Client: The target is bacterial guanylate kinase: MKPMLIVISAPSGAGKSTLCDRLLQDYPEIVYSVSCTTREPRGDEEDGIDYHFLSRAAFDRLVADKAFLEHAEVHGNGYGTLEAPIREAVAEGLSVVMDIDVQGADQVRSQIEALPENDPLRAGFVDIFILPPSVEALRERLLARGEDAPAVIERRLRNAVDELAQADQYRFRVVNNDLDVAYRDLCGILETVGGVKGHDDPTRGPTGNGGGRP

The starting minibinder is: MNKWEKKLMKIQNQIRIELHKIMKKLERAIKNGLTKKDIEDFIRDYSAFEKRKNSLLEKLLASR

In silico complex, binder last:
């Protein structure tokens, strides 16, 4: 499989986490990069496993040095994903998946577009948006809860519409109505972009027009 | 996945990355003409990797 930088975004509840977990389980060549944070470790969290736990000063220096592909402030703490570990993994023949929100994905896309066309991160970049089954399903779910004030429901619907409006900025879109179908579609995209040949397991669905295959 | 299984997956991810890096460095050294320093570097790097791996797995087992 050709090395890729895989960005996956989705609205909350669209099944992105489950799809990413399956990818990491099924493709040993796909890894993820541990993010940096300025918050303190919680419970049994360990440096280099759960996060790279940095001082605020160290984090801010990395921001100033433009070391992050994406970063944000969340409740007074910095969070970010470093470029260098991802570039190193891709150079070594691994693919890296980034499970990030639309704001983070926009930052990554902007940085990738500024790279030369033959840069490995640009050459292997693929972004995928996981769509919910429908806006109507989301509206029905929010109304059926009955606990939110009208203003809260309206804000959530506006956020969902804004997220869906970002889907057109992604190279691919996958509708998650059935998790197994969505996962098969996701794998098909990655295998096509990654140029998988002769690597196919006979138990996989090798093409979208294969019909009835598990 | 439960919290313990998620932690194992995170550890496996880092083990995979670290080992891959060590093996790729060795592969390049063989291609370019393996030296005594290259062998010493590999032994050092692999020993450090094994200690980190064992420490992480021991903590995980203790948390079960």
């Amino acid at each position: 499989m050709k090395p890729m930088l895989i960005v996956i975004s989705a609205p909350s509840g669209a099944g992105k986490s489950t799809l990413c977990d399956r990818l990491l389980q099924d493709y040993p060549e796909i890894v993820y990069s541990v993010s940096c944070t300025t918050r303190e470790p919680r419970g049994d969290e360990e440096d280099g496993i759960d996060y790279h736990f940095l001082s605020r000063a160290a984090f801010d220096r990395l921001v100033a040095d433009k070391a992050f592909l994406e970063h944000a402030e969340v409740h007074g703490n910095g969070y970010g994903t470093l470029e260098a570990p991802i570039r190193e993994a891709v150079a070594e023949g691994l693919s890296v998946v980034m499970d990030i929100d639309v704001q983070g994905a926009d930052q990554v896309r902007s940085q990738i577009e500024a790279l030369p066309e033959n840069d490995p991160l640009r050459a292997g970049f693929v972004d995928i948006f996981i769509l919910p089954p429908s806006v109507e399903a989301l509206r029905e779910r929010l109304l059926a809860r009955g606990e939110d004030a009208p203003a809260v429901i309206e804000r959530r619907l506006r956020n969902a519409v804004d997220e869906l409006a970002q889907a057109d900025q992604y190279r691919f879109r996958v509708v998650n109505n059935d998790l197994d179908v969505a996962y098969r579609d996701l794998c098909g995209i990655l295998e096509t972009v990654g140029g998988v040949k002769g690597h196919d397991d006979p138990t996989r669905g090798p093409t979208g027009n294969g019909g009835g295959r598990p | 996945m439960n919290k313990w299984e998620k932690k194992l997956m995170k550890i496996q991810n880092q083990i995979r990355i670290e080992l891959h890096k060590i093996m790729k460095k060795l592969e390049r050294a063989i291609k370019n003409g393996l030296t005594k320093k290259d062998i010493e570097d590999f032994i050092r790097d692999y020993s450090a990797f094994e200690k980190r791996k064992n420490s992480l797995l021991e903590k995980l087992l203790a948390s079960r």

Consultant: All structures here are models, so every effect on binding is computed rather than measured.

Client: What does Lys7Asn + Lys59Thr do to the binder?

Consultant: Binder Lys7 hydrogen-bonds to the backbone of target Asp44, lies against Ile49 and forms a salt bridge with Asp50. Binder Lys59 pairs with target Glu46. Predicted affinity falls sharply, and the model finds no reliable placement. Removing positive charge from beside this acidic loop is the likely cause. The starting design remains the template, the best so far, on which each candidate is built.

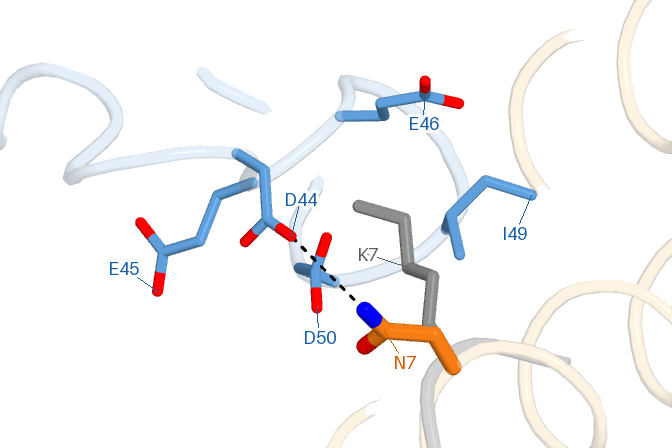
Lys7Asn near target Asp44, Ile49 and Asp50, with the old side chain gray, the new one orange and target residues blue. Throughout, dashed lines are the polar contacts of just the one model drawn; the text goes by what most predictions agree on, which may be fewer bonds.

Client: And Met9Phe + Lys21Glu?

Consultant: Binder Met9 rests on target Asp21, while binder Lys21 forms a salt bridge with target Glu88. This candidate is far less likely to bind, by the model, and has no dependable pose. Glutamate probably repels Glu88, though the rigid phenylalanine could also fit poorly. We keep neither swap.

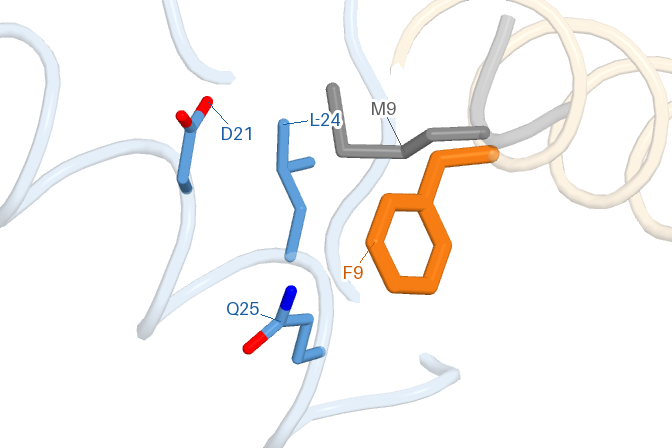
Met9Phe, laid onto the template's pose, near target Asp21, Leu24 and Gln25.

Client: What about Ser55Arg?

Consultant: Ser55, on the binder's second helix, has no lasting contact with the target. The swap is expected to enhance affinity and enters the template. Arginine makes no lasting contact either, so contacts don't explain the gain. Longer-range attraction to the acidic loop is one possibility.

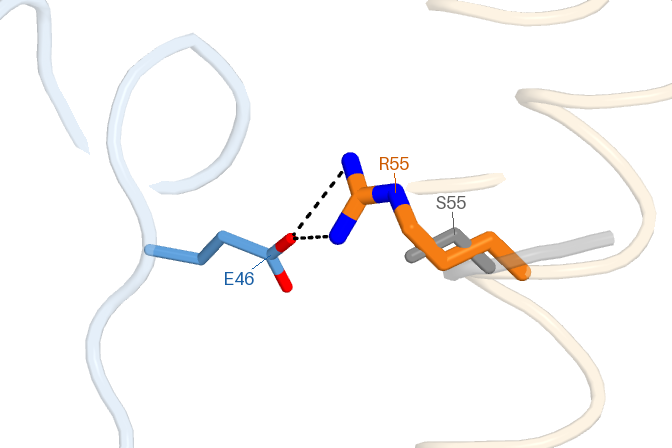
Ser55Arg near target Glu46.

Client: How does Lys7Leu + Met9Ile fare?

Consultant: Binder Lys7 holds target Asp44, Ile49 and Asp50, and binder Met9 touches target Asp21 and Leu24. Predicted binding is greatly reduced, with no trustworthy pose, so the template stands. Leucine, like asparagine earlier, cannot form the salt bridge, although branched isoleucine may share the blame.

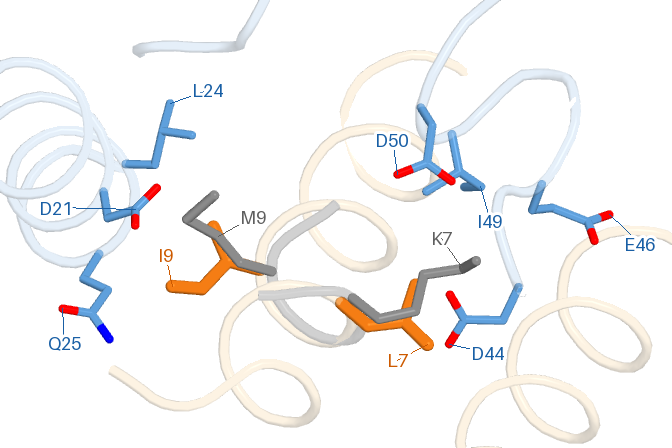
Lys7Leu + Met9Ile near target Asp21, Leu24, Asp44 and Asp50.

Client: Suppose we make Met1Glu + Arg16Thr.

Consultant: Binder Met1 leans on target Asp21. Binder Arg16 hydrogen-bonds to the backbone of target Leu24 and lies against Pro28. The pair is computed to be strongly unfavorable, yields no convincing complex and is dropped. Threonine is probably too short to reach that backbone, and glutamate may repel Asp21.

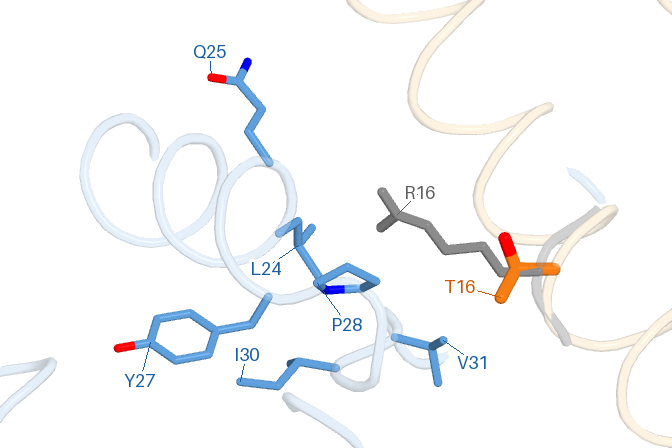
Arg16Thr near target Leu24, Pro28 and Val31.

Client: What happens with Lys10Phe + Asn13Gln?

Consultant: Binder Lys10 touches target Tyr32 and pairs with Asp50. Binder Asn13 sits against target Val31 and Tyr32, hydrogen-bonding to the latter's backbone. Predicted affinity falls steeply, and no placement is credible, so both are discarded. Phenylalanine gives up the charge, while the longer glutamine may misplace its amide.

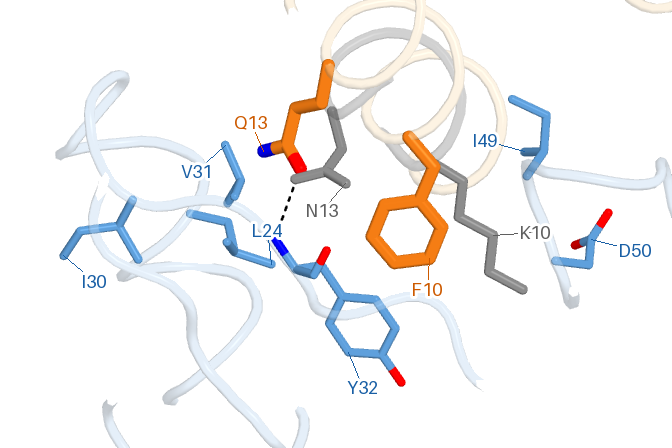
Lys10Phe + Asn13Gln near target Val31, Tyr32 and Asp50.

Client: And Gln14Trp + Lys21Tyr?

Consultant: Binder Gln14 contacts target Val34 and Ile49, and binder Lys21 pairs with target Glu88. Predicted affinity rises, and both swaps join the template. Trp14 touches only Ile49, but Tyr21 spreads over target Glu88, Ala89 and Glu92 and hydrogen-bonds to the Ala89 backbone. Binder Arg52 also gains a bond to the backbone of target Asp47, while binder Lys7 and Ile11 loosen from Ile49. Broad aromatic surfaces may outweigh the lost salt bridge, but neither swap can be credited alone.

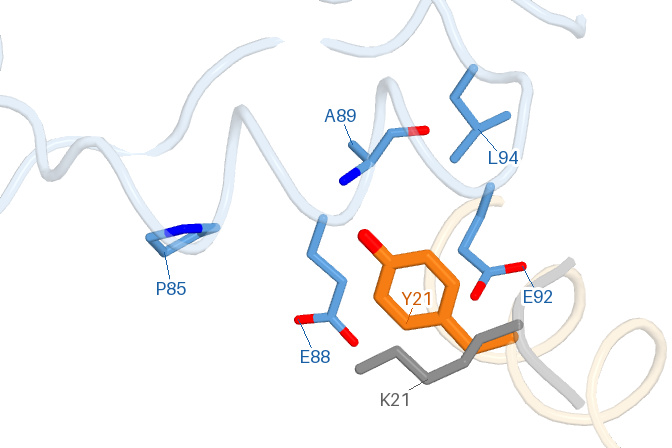
Lys21Tyr near target Glu88, Ala89 and Glu92.

Client: What comes of Leu19Gly + Tyr21Phe?

Consultant: Binder Leu19 makes no regular target contact, while Tyr21 has the packing and hydrogen bond just described. Predicted binding is essentially unchanged, so the template stays. Phe21 covers the same residues without the bond, suggesting that the ring matters most. Gly19 stays off the target, though glycine generally destabilizes helices.

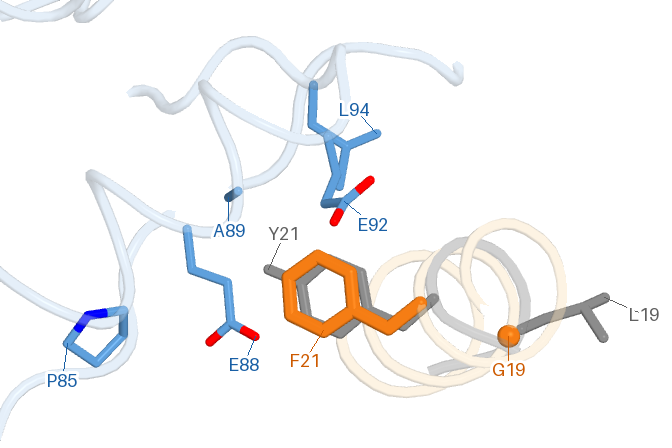
Leu19Gly + Tyr21Phe, with target Glu88, Ala89 and Glu92.

Client: How about Lys10Glu + Tyr21Val?

Consultant: Binder Lys10 pairs with target Asp50, and binder Tyr21 covers target Glu88, Ala89 and Glu92. By the model, this candidate is much less likely to bind, and we set it aside. Glu10 puts negative charge beside Asp50, and Val21 only grazes Glu88. Repulsion and lost packing plausibly both contribute.

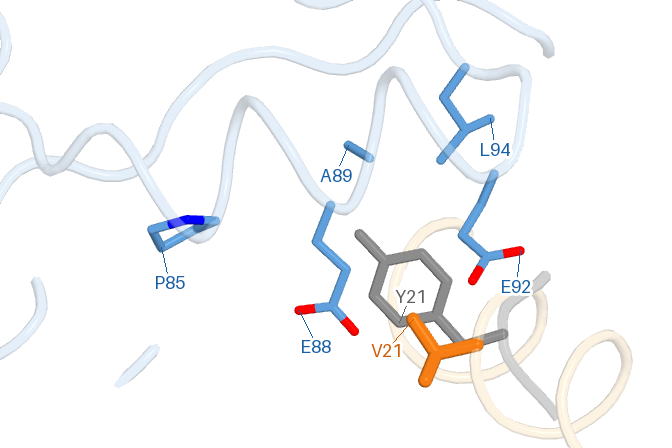
Tyr21Val near target Glu88, Ala89 and Glu92.

Client: And Tyr21Phe by itself?

Consultant: Binder Tyr21 brings both its ring and its bond to target Ala89. Predicted affinity holds about level, and the template keeps tyrosine. Phenylalanine preserves the packing on target Glu88, Ala89 and Glu92, so this isolated swap indicates that the hydroxyl adds little.

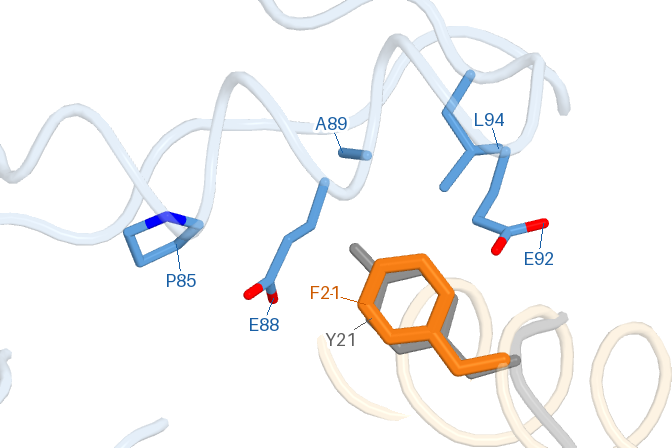
Tyr21Phe near target Glu88, Ala89 and Glu92.

Client: What does Gln12Leu + Arg16Lys do?

Consultant: Binder Gln12 has no persistent target contact, and binder Arg16 engages the backbone of target Leu24 and touches Pro28. Predicted binding is improved, making this the template. Lys16 hydrogen-bonds to the backbones of target Leu24, Tyr27 and Ile30 and nestles against Leu24, Pro28 and Val31. Its compact charged tip seems to fit among the carbonyl oxygens where the target's helix gives way to a loop. Leu12 stays off the target, but could contribute by favoring the binder's helix.

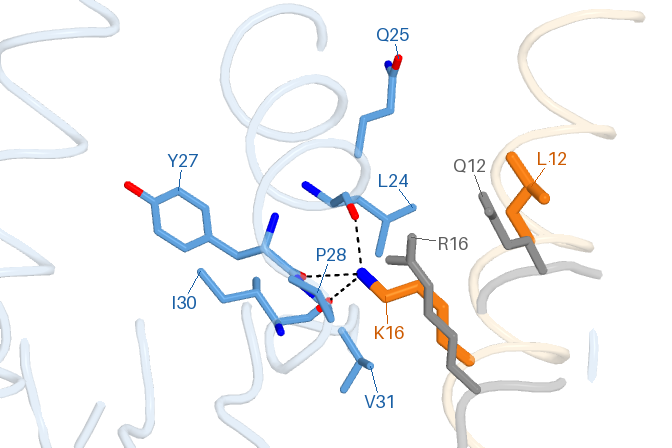
Gln12Leu + Arg16Lys, with target Leu24, Tyr27, Pro28 and Ile30.

Client: What about Ile11Val + Lys16Ile?

Consultant: Binder Ile11 just brushes target Ile49, while binder Lys16 occupies that backbone site. The swaps are expected to reduce affinity greatly and are not kept. Val11 still brushes Ile49, but Ile16 retains only the contact with target Val31. Losing the hydrogen bonds is the likelier cause, consistent with the threonine candidate.

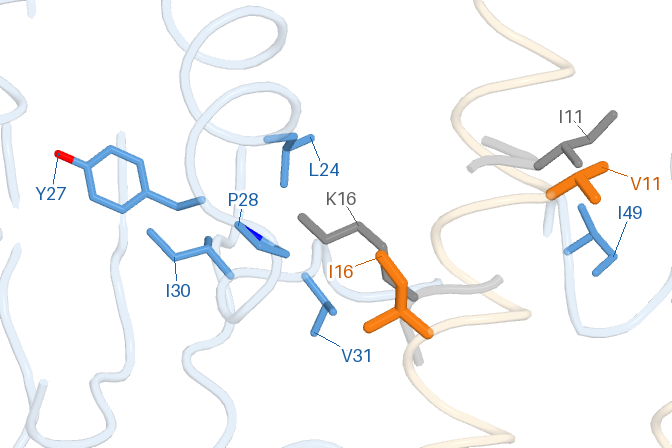
Ile11Val + Lys16Ile near target Leu24, Tyr27, Ile30, Val31 and Ile49.

Client: And Ala48Lys?

Consultant: Ala48, on the binder's second helix, sits away from the target. Predicted binding barely moves, and the template is retained. Lysine makes no stable contact either, so added positive charge apparently helps only in certain places.

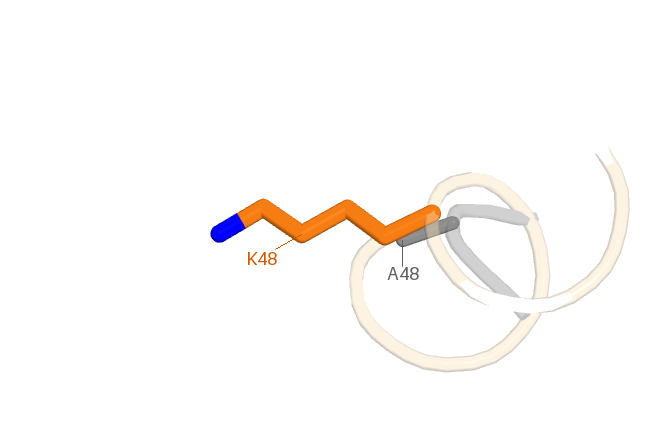
Ala48Lys, with no target residue close enough to draw.

Client: How does His20Ile turn out?

Consultant: Binder His20 rests on target Glu92 and Leu94 and hydrogen-bonds to the Glu92 backbone. The swap is computed to be unfavorable, so histidine stays. Isoleucine keeps the packing but cannot make the bond, which probably explains the decline. Binder Lys16 also shifts its hydrogen bond from target Leu24 to Pro28.

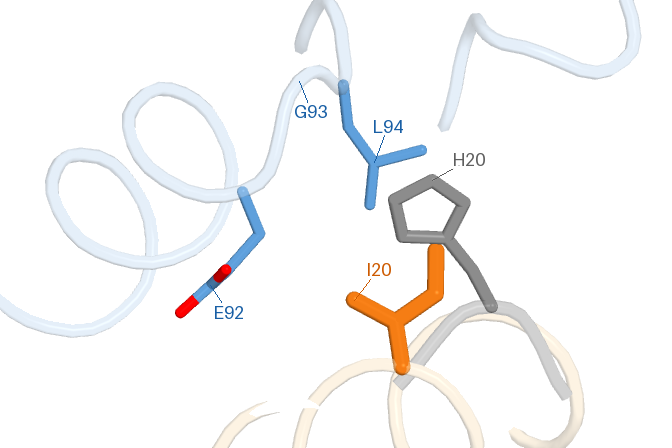
His20Ile near target Glu92, Gly93 and Leu94.

Client: What about Leu61Ala?

Consultant: Leu61, near the binder's C-terminus, has no consistent target contact. Predicted affinity is about the same, leaving the template as it is. Alanine also lies outside the interface, and binder Tyr21 loses its contact with target Leu94 at no apparent cost.

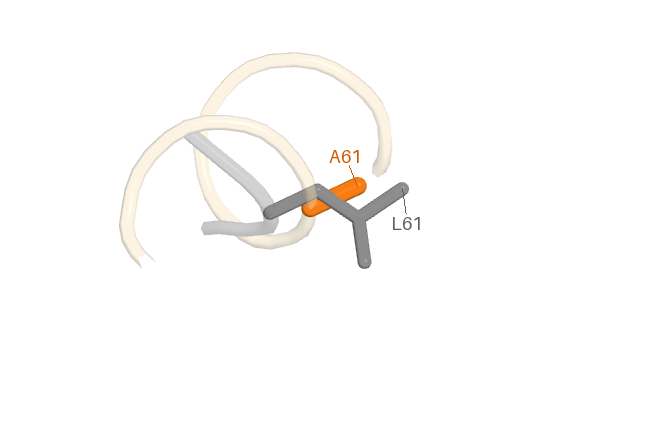
Leu61Ala, with no target residue within drawing range.

Client: And Ile11Met + Asn13Met?

Consultant: Binder Ile11 skims target Ile49. Binder Asn13 touches target Leu24 and Tyr32 and bonds to the Tyr32 backbone. Predicted affinity falls a long way, and neither swap is adopted. Met11 still only skims Ile49, while Met13 lies against target Val31 and Tyr32 without the hydrogen bond. Together with the glutamine candidate, this suggests that the site needs a short amide, though neither swap was tested alone.

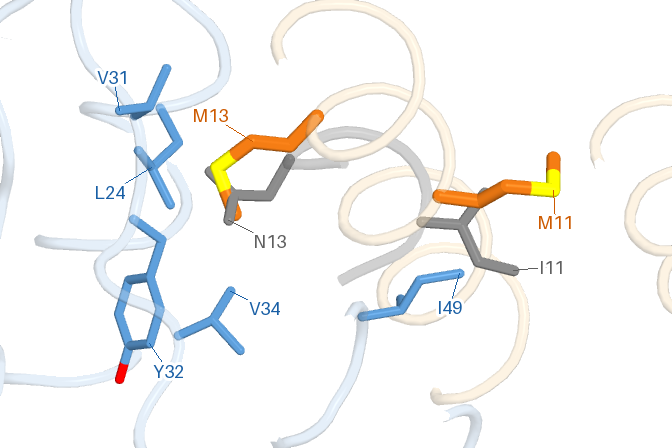
Ile11Met + Asn13Met near target Leu24, Val31, Tyr32 and Ile49.

Client: Which design is best overall?

Consultant: The template carrying Gln12Leu + Gln14Trp + Arg16Lys + Lys21Tyr + Ser55Arg. Its modeled interface is confident, and its predicted binding is far better than at the start. Its sequence is: MNKWEKKLMKILNWIKIELHYIMKKLERAIKNGLTKKDIEDFIRDYSAFEKRKNRLLEKLLASR

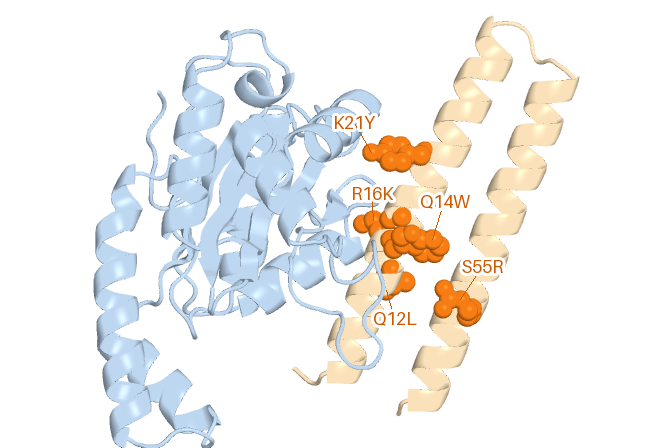
The final complex, with the target pale blue, the binder pale orange and side chains that differ from the start as orange spheres.

Client: So what does this target want from a binder?

Consultant: The predictions favor positive charge facing the target's acidic loop: binder Lys7 and Lys10 at Asp50, and binder Arg52 and Lys59 at Glu46. Binder Arg55 helps without steady contact, and binder Trp14 covers target Ile49.

They also favor side chains that reach the target's backbone: binder Asn13 to target Tyr32, binder Lys16 to target Leu24, Tyr27 and Ile30, and binder His20 to target Glu92. Binder position 21 suits an aromatic ring, tyrosine or phenylalanine, across target Glu88, Ala89 and Glu92. Binder Met9 supplies flexible packing on target Leu24, while binder positions 19, 48 and 61 tolerate the swaps tried.

The predictions argue against acidic residues facing the target's carboxylates, removing the lysines by its acidic loop, and trading backbone hydrogen bonds for hydrophobic contact at binder positions 13, 16 and 20. Of these warnings, only the one for position 20 rests on an isolated swap.